# Nanobody substitutions against TusC

A phenylalanine in a helix, with an aspartate beside it, marked this site on TusC, a sulfurtransferase complex subunit from Gammaproteobacteria. The site also took in a short strand and nearby loops and helices. The binder was a 120-residue nanobody (VHH). All structures and binding outcomes here were computed, not measured.

Target sequence: MKSVAFVFSHMPYGTSSGLEGLNAALAVGRLNKNLGIFFIGDGILQLYPDQHPEIILNRHYYSTFYVLKLYGIKKYYLCFDSLVERGLSVKEFHLLDVNIVDSKTIKKQLVSYDHVLTF

Starting nanobody: QVQLQESGGGLVQAGGSLRLSCAASGSTFRILAMGWYRQAPGKEREQVAGILRNGSTNYADSVKGRFTISRDNDTVYLQMNSLKPEDTAVYYCAAALSVRLDRESEYDYWGQGTQVTVSS

A model of the two together, with the target as the first chain:
């Protein structure tokens, strides 16, 4: 099976890109377990529990990411440098059992994927 | 493979000071977290202190105010002041390329250890 990286680069409110990426990952993840889920830049906010005040997008949205774990998807990464740039603490990011790694590590890992989709 | 080499251990009188250092080499990826663990005879290994690449630190309650962890790139230091006989242990350097909050073990690489002995 080809490896596919799903990169979330936008915040969860003000756009539907995060929901589009989640739905795409769910659709592919039913049949392909060789997926990596990456949260970079403003995309790290997809997993920030107390900063989703918008009612339009906040109906258990980030808890729906857990469906990917039920599909057997195991690779979840969050950019450390993106946290530092936004003044956010590592202690806030325990959703999905995400691996917090630096930006150079993420870049190296993404090069190894057959396909990279950005949302 | 990351290789960790500790130095600075030895014998010291109670109330004295030691400075441990540990250099990491051989990593293809940047090391996100480094730290110190210790294990006394007959006891489980316990975390002493940790430090992230951005300078954030944490300490075991038993060493707060006496030990200071610091970091220069991939070299980590532990300044140990006001040493007590209960600080006697083998001290291990540890390093990790990632951090996860729901795991009890966060470190992927370990040094061989350096003996610290505090006599009363």
């Amino acid at each position: 099976m080809k490896s596919v990286a799903f990169v979330f680069s936008h915040m969860p409110y003000g756009t539907s890109s995060g929901l589009e990426g989640l739905n795409a990952a769910l659709a592919v993840g039913r049949l392909n377990k060789n997926l990596g889920i990456f949260f970079i830049g403003d995309g790290i906010l997809q997993l920030y529990p107390d900063q989703h005040p918008e009612i339009i997008l906040n109906r258990h949205y980030y808890s729906t990411f857990y469906v990917l774990k039920l599909y057997g998807i195991k690779k979840y990464y969050l950019c450390f440098d993106s946290l530092v740039e936004r003044g956010l603490s590592v202690k806030e990011f325990h959703l999905l059992d995400v691996n917090i790694v630096d930006s150079k590590t993420i870049k190296k890992q993404l090069v190894s994927y057959d396909h990279v989709l950005t949302f | 493979q990351v290789q960790l080499q500790e130095s600075g251990g030895g014998l010291v009188q109670a109330g004295g000071s030691l400075r441990l250092s540990c250099a990491a080499s051989g990593s293809t990826f940047r090391i996100l977290a480094m730290g110190w663990y210790r294990q006394a005879p007959g006891k489980e290994r316990e975390q002493v202190a940790g430090i992230l690449r951005n300078g954030s630190t944490n300490y075991a309650d038993s060493v707060k105010g006496r030990f200071t962890i610091s970091r220069d790139n991939d070299t980590v230091y532990l300044q140990m002041n006001s040493l007590k006989p209960e600080d006697t242990a083998v001290y291990y350097c540890a390093a990790a390329l990632s951090v996860r909050l729901d795991r009890e073990s966060e470190y992927d690489y370990w040094g061989q250890g350096t003996q610290v002995t505090v006599s009363s």

Numbering runs sequentially along each chain, without an antibody scheme. Substitutions were always in the binder, and each variant was compared with its parent, the best design up to that point.

At the start, the binder's CDR1 lay against target Phe80, Ile100, Asp102, Thr105 and Lys108, and CDR2 met target Phe80, Asp81 and Val84. CDR3 made a backbone hydrogen bond to target Ile100 and reached target Val90, Lys91, His94, Asp97 and Asn99. Both chains had an Asp102.

## Arg30His/Leu52Ile

After Arg30His/Leu52Ile, the binder was predicted to hold the target more loosely than the parent did. Arg30 in CDR1 had formed a salt bridge with target Asp102, while Leu52 in CDR2 only grazed target Phe80 and Val90. A shorter, mostly neutral histidine might not sustain that bridge, but the variant had no reliable pose and neither substitution was isolated.

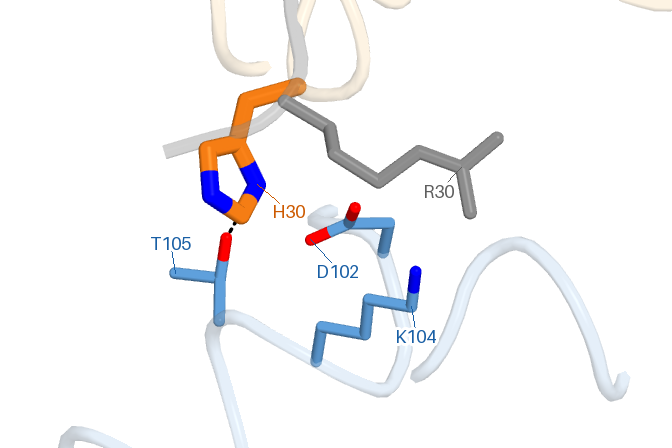
Arg30His near target Asp102, Lys104 and Thr105, with the old side chain gray, the new one orange and target residues blue. Each close-up shows one of several predicted models, with close polar atoms joined by dashes; the discussion ignores those that don't recur across predictions.

## Arg30Lys/Leu52Val

The computed binding call for Arg30Lys/Leu52Val was much weakened relative to the parent. Lysine kept the positive charge facing target Asp102, and valine shortened a side chain at the edge of target Phe80 and Val90. No dependable pose emerged, so keeping the charge was evidently not enough in this pair.

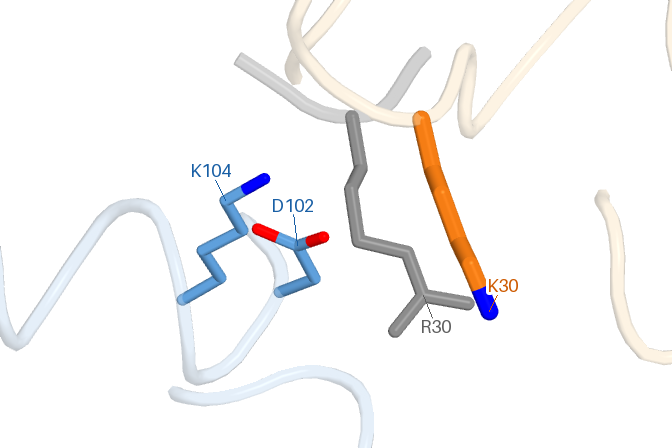
Arg30Lys beside target Asp102 and Lys104.

## Leu101Trp

The predicted outcome of Leu101Trp was a large gain in binding. In CDR3, the leucine had rested against target Val90, Lys91 and His94. Tryptophan kept Lys91 and His94 and exchanged Val90 for Phe93. Its broad ring probably suited these aromatic neighbors and the hydrocarbon stretch of the lysine.

Nearby, binder Val99 gained packing against target Val90 and Ile100, and binder Arg100 lost its packing on target Asn99 but formed a salt bridge with target Asp97. This variant became the parent.

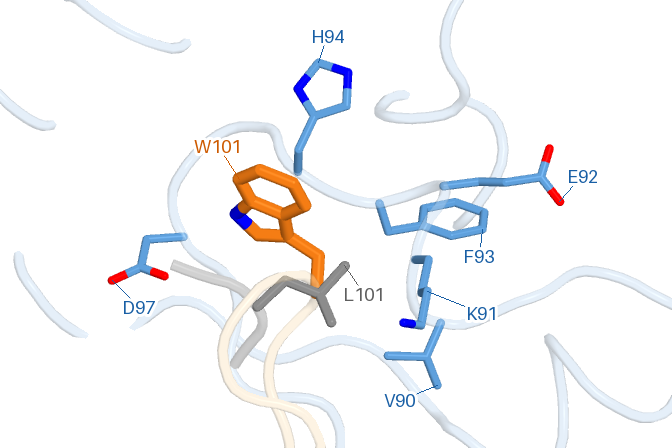
Leu101Trp among target Val90, Lys91, Phe93, His94 and Asp97.

## Phe29Ser/Leu32Ile

Phe29Ser/Leu32Ile was predicted to be beneficial for binding. Phe29 had leaned on target Thr105 and Lys108, whereas the small serine only brushed target Asp102 and Lys104. Ile32 kept the leucine's contact with target Phe80 and added target Asp102.

Binder Arg53 gained a salt bridge to target Asp102, and binder Arg30 settled against target Thr105, close to the like charge of target Lys108. CDR1 may have seated differently, though neither substitution could be credited alone. Both were carried forward.

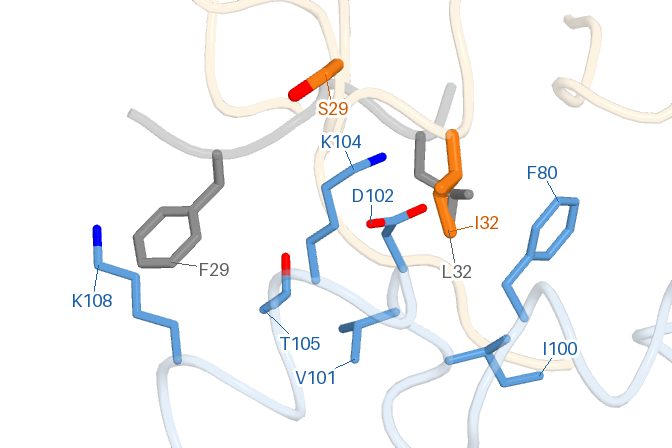
Leu32Ile and Phe29Ser with target Phe80, Asp102, Lys104, Thr105 and Lys108.

## Ile32Val

The Ile32Val variant showed far poorer predicted binding. Ile32 had touched both target Phe80 and Asp102, and with valine no trustworthy pose was found. Leucine and isoleucine had both reached Phe80, so being one carbon shorter may have left valine unable to fill that space.

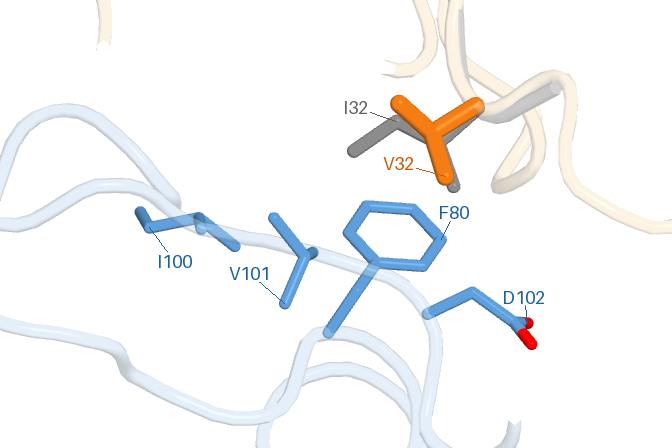
Ile32Val laid onto the parent's pose, near target Phe80, Ile100, Val101 and Asp102.

## Arg30Lys/Ser98Gly

With Arg30Lys/Ser98Gly, predicted binding deteriorated sharply. In this parent, Arg30 lay against target Lys104 and Thr105, and Ser98 in CDR3 skimmed the target strand from Asn99 to Val101. Glycine could have made the loop more flexible, but the variant gave no convincing pose and the two effects could not be separated.

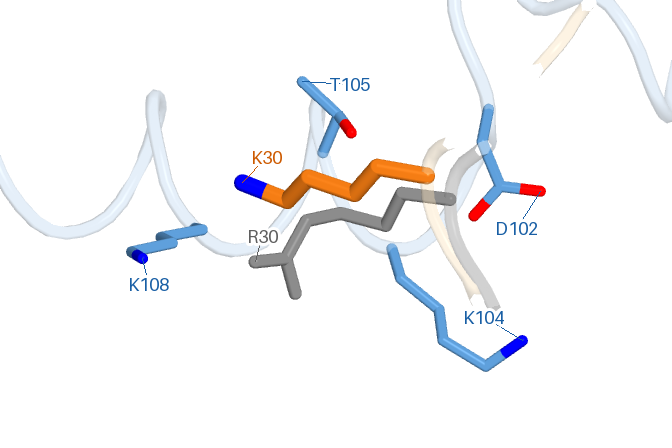
Arg30Lys laid onto the parent's pose, near target Asp102, Lys104, Thr105 and Lys108.

## Ser98Ala

After Ser98Ala, the modelled binder held the target far more loosely than the parent did, and its placement was uncertain. The substitution removed only a hydroxyl from a residue that scarcely met target Asn99, Ile100 and Val101. Those faint contacts did not explain so large a loss.

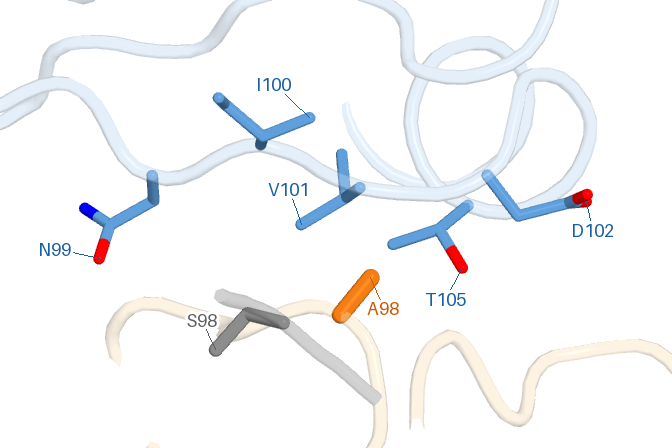
Ser98Ala laid onto the parent's pose, beside target Asn99, Ile100 and Val101.

## Arg30Lys

For Arg30Lys alone, the computed call was greatly weakened binding, without a reliable pose. Lysine preserved the charge near target Lys108 but lacked the flat guanidinium group of the arginine that had packed on target Lys104 and Thr105. Side-chain shape therefore seemed to matter here. This substitution could also have accounted for the loss with Arg30Lys/Ser98Gly, leaving the glycine's effect unknown.

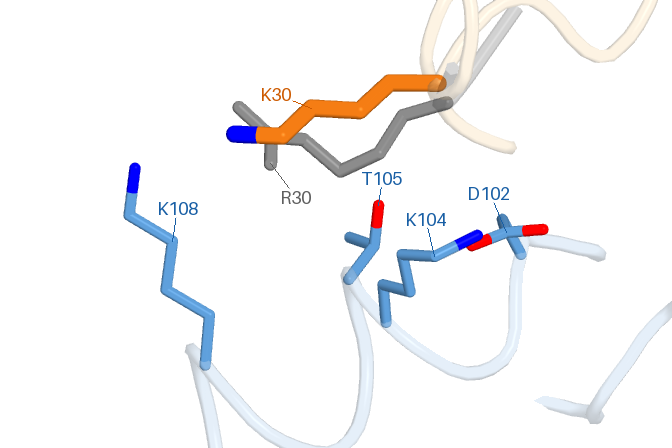
Arg30Lys on the parent's pose, with target Asp102, Lys104, Thr105 and Lys108.

## Arg53Thr

The predicted outcome of Arg53Thr was a large loss of binding. From CDR2, Arg53 had lain on target Phe80 and formed salt bridges with target Asp81 and Asp102. The variant could not be placed with confidence, plausibly because threonine had neither the reach nor the charge to link those acids.

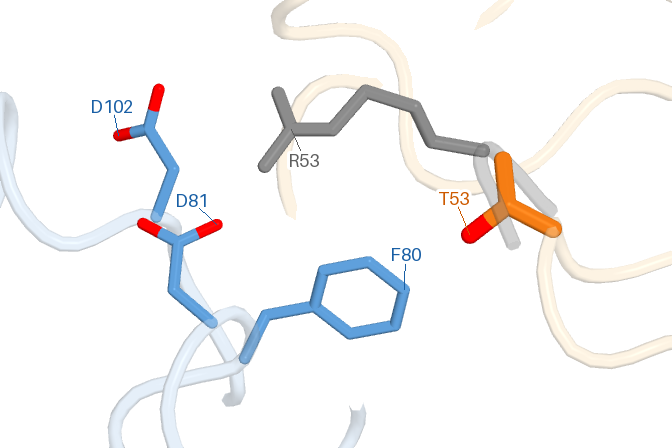
Arg53Thr near target Phe80, Asp81 and Asp102.

## Arg53Tyr/Trp101Pro

Arg53Tyr/Trp101Pro was expected to be strongly detrimental to binding. Tyrosine could in principle pack on target Phe80, but could not replace the salt bridges to target Asp81 and Asp102. Proline removed the ring that had covered target Lys91, Phe93 and His94, and restricted the CDR3 backbone. No credible pose remained, and either substitution might have been responsible.

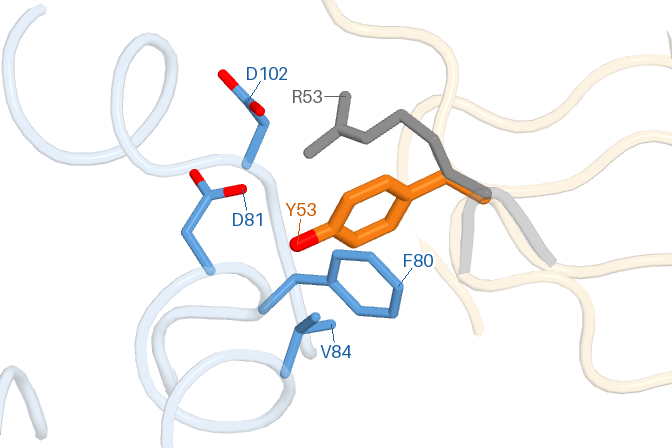
Arg53Tyr laid onto the parent's pose, near target Phe80, Asp81, Val84 and Asp102.

## Arg30Leu/Asp102Asn

The Arg30Leu/Asp102Asn variant showed better predicted binding. Arg30 had packed on target Lys104 and Thr105, close to target Lys108, while the uncharged leucine packed on target Asp102 and Lys104. In CDR3, binder Asp102 had sat near target Asp97, and its asparagine replacement made no lasting target contact.

Each substitution removed a like-charge pairing, so reduced repulsion was a reasonable explanation, although their shares were unknown. Binder Ile32 also gained contact with target Val101, while binder Val99 lost target Val90. This variant became the parent.

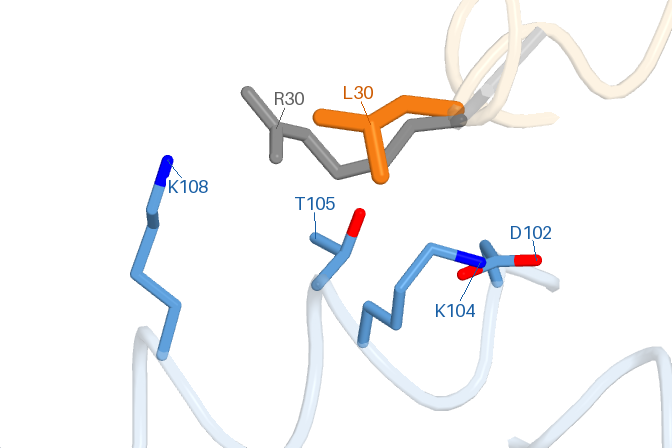
Arg30Leu with target Asp102, Lys104, Thr105 and Lys108.

## Ser29Tyr/Ser98Asp

With Ser29Tyr/Ser98Asp, predicted binding fell steeply. Both serines had made only glancing contacts, Ser29 with target Asp102 and Lys104, and Ser98 with the target strand. Tyrosine may have crowded CDR1, or aspartate may have brought an unwelcome charge toward an acidic surface. Without a settled pose, both ideas remained guesses.

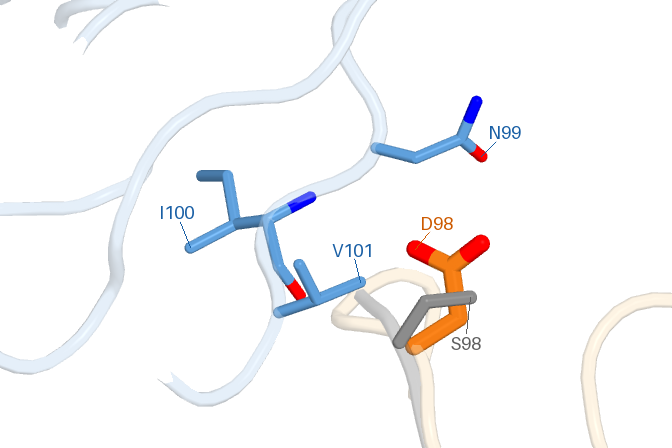
Ser98Asp laid onto the parent's pose, beside target Asn99, Ile100 and Val101.

## Thr28Ile/Val99Tyr

After Thr28Ile/Val99Tyr, the binder was predicted to hold the target much more loosely than the parent did. Position 28 in CDR1 made no persistent target contact with either side chain. Tyr99 kept the valine's backbone hydrogen bond and packing with target Ile100 and added target Val90, but binder Trp101 lost target Phe93. The larger ring may have displaced the tryptophan, though an indirect effect of Ile28 was not excluded.

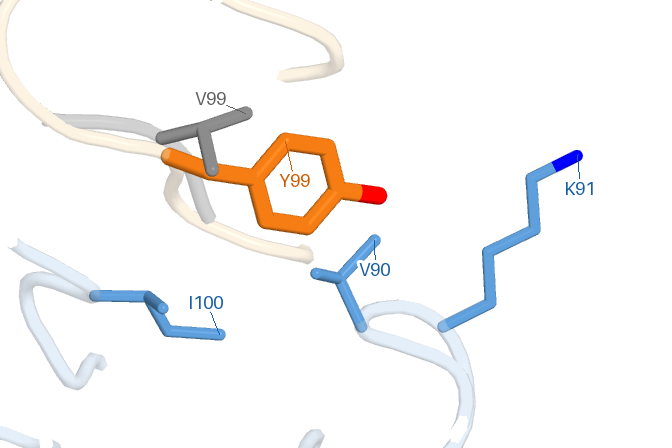
Val99Tyr near target Val90, Lys91 and Ile100.

## Leu97Phe/Ser98Trp

The computed call for Leu97Phe/Ser98Trp was binding essentially unchanged from the parent. Phe97, like the leucine, only grazed target Ile100, Val101 and Asp102. Trp98 packed on target Asn99, which serine had merely skimmed, and binder Trp101 gained a hydrogen bond to target Asp97.

Against that, binder Asn54 lost target Val84, binder Val99 lost its packing on target Ile100, and binder Arg100 lost its salt bridge to target Asp97. Gains and losses apparently cancelled, and the parent was kept. Position 98 could evidently accommodate bulk, at least alongside Phe97.

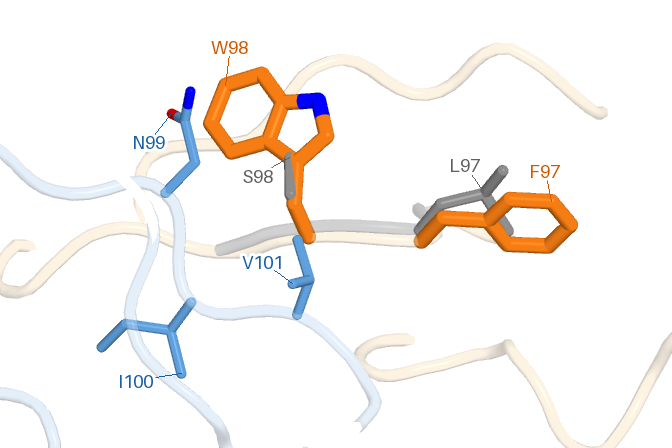
Ser98Trp and Leu97Phe along target Asn99, Ile100 and Val101.

## Ser29Phe/Arg100Tyr

The predicted outcome of Ser29Phe/Arg100Tyr was a severe loss of binding, with no dependable pose. Phenylalanine restored the starting bulk beside target Asp102 and Lys104, and tyrosine removed the charge behind Arg100's salt bridge to target Asp97. Either could have mattered, although the previous variant had lost that bridge at no net predicted cost.

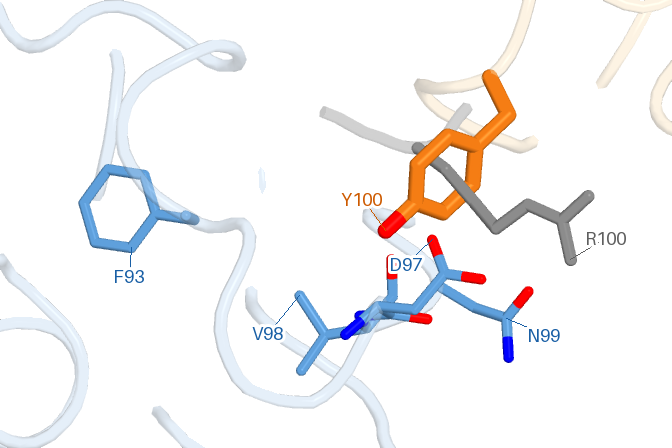
Arg100Tyr laid onto the parent's pose, near target Phe93, Asp97, Val98 and Asn99.

## Leu52Glu/Ser98Asp

Leu52Glu/Ser98Asp was expected to be highly detrimental to binding. In this parent, Leu52 packed on target Val90, a nonpolar partner poorly suited to glutamate, and Ser98 still lightly touched the target strand. Two added negative charges may also have been repelled by the site's aspartates. The variant had no reliable pose, and neither substitution was tested alone.

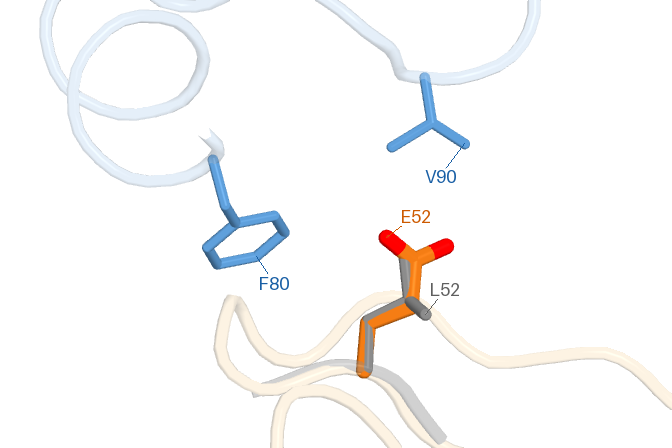
Leu52Glu laid onto the parent's pose, near target Phe80 and Val90.

## Val99Leu/Arg103Val

The Val99Leu/Arg103Val variant showed much poorer predicted binding. Leu99 kept the backbone hydrogen bond to target Ile100 but lost the valine's packing there. Val103 packed on target Val90, which Arg103 had only brushed in this parent.

Binder Leu52 lost target Val90, binder Leu30 lost target Asp102, and binder Ile32 lost target Val101. The CDR3 pair may thus have shifted the fit of the other two loops.

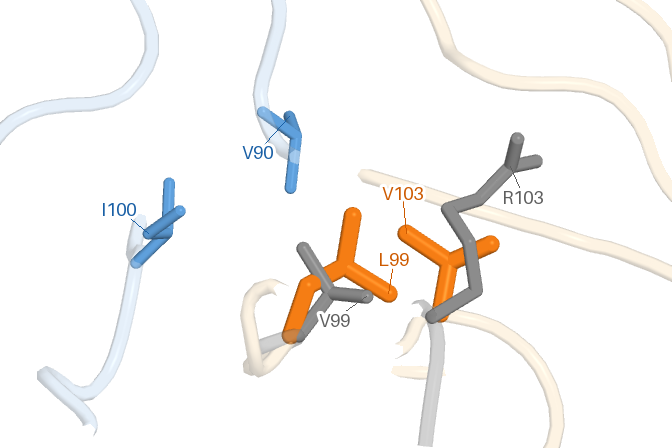
Val99Leu and Arg103Val with target Val90 and Ile100.

## The final design

The best design overall carried Phe29Ser/Arg30Leu/Leu32Ile/Leu101Trp/Asp102Asn. It was predicted to bind far better than the starting nanobody, and its interface was modelled with confidence.

Final nanobody: QVQLQESGGGLVQAGGSLRLSCAASGSTSLIIAMGWYRQAPGKEREQVAGILRNGSTNYADSVKGRFTISRDNDTVYLQMNSLKPEDTAVYYCAAALSVRWNRESEYDYWGQGTQVTVSS

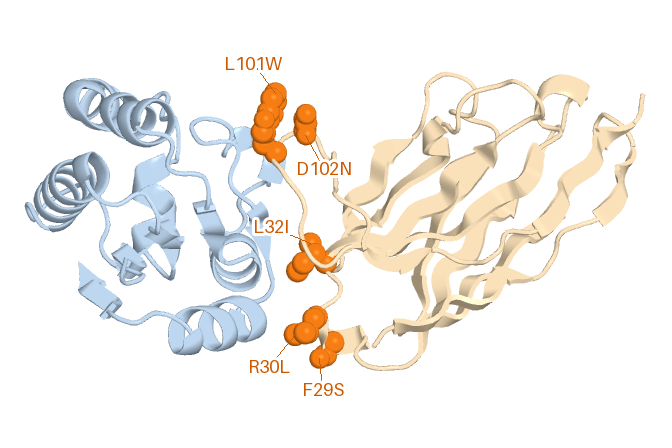
The final complex, with the target pale blue, the binder pale orange and side chains that differ from the start as orange spheres.

## What the predictions favored at this site

Around target Phe80, the predictions favored a long, positive side chain at binder position 53, where arginine bridged target Asp81 and Asp102. They also favored an aliphatic residue larger than valine at position 32. Binder Leu52 and Asn54 completed this patch against target Val90 and Val84.

In CDR3, a large aromatic at position 101, covering target Lys91, Phe93 and His94, gave the clearest predicted gain. Binder Val99 supplied a backbone hydrogen bond and compact packing with target Ile100, and binder Arg100 paired with target Asp97. As pairs, a small residue at binder position 29 with isoleucine at 32 was favored, as were neutral residues at 30 and 102 in place of charges that faced their like.

The predictions argued against Arg30Lys, Ile32Val, Arg53Thr and Ser98Ala, each costly alone although three were chemically conservative. Variants with acids at binder positions 52 or 98, aromatics reintroduced at 29, larger residues at 99 or proline at 101 also fared poorly, but always with a second substitution, so those warnings were less certain.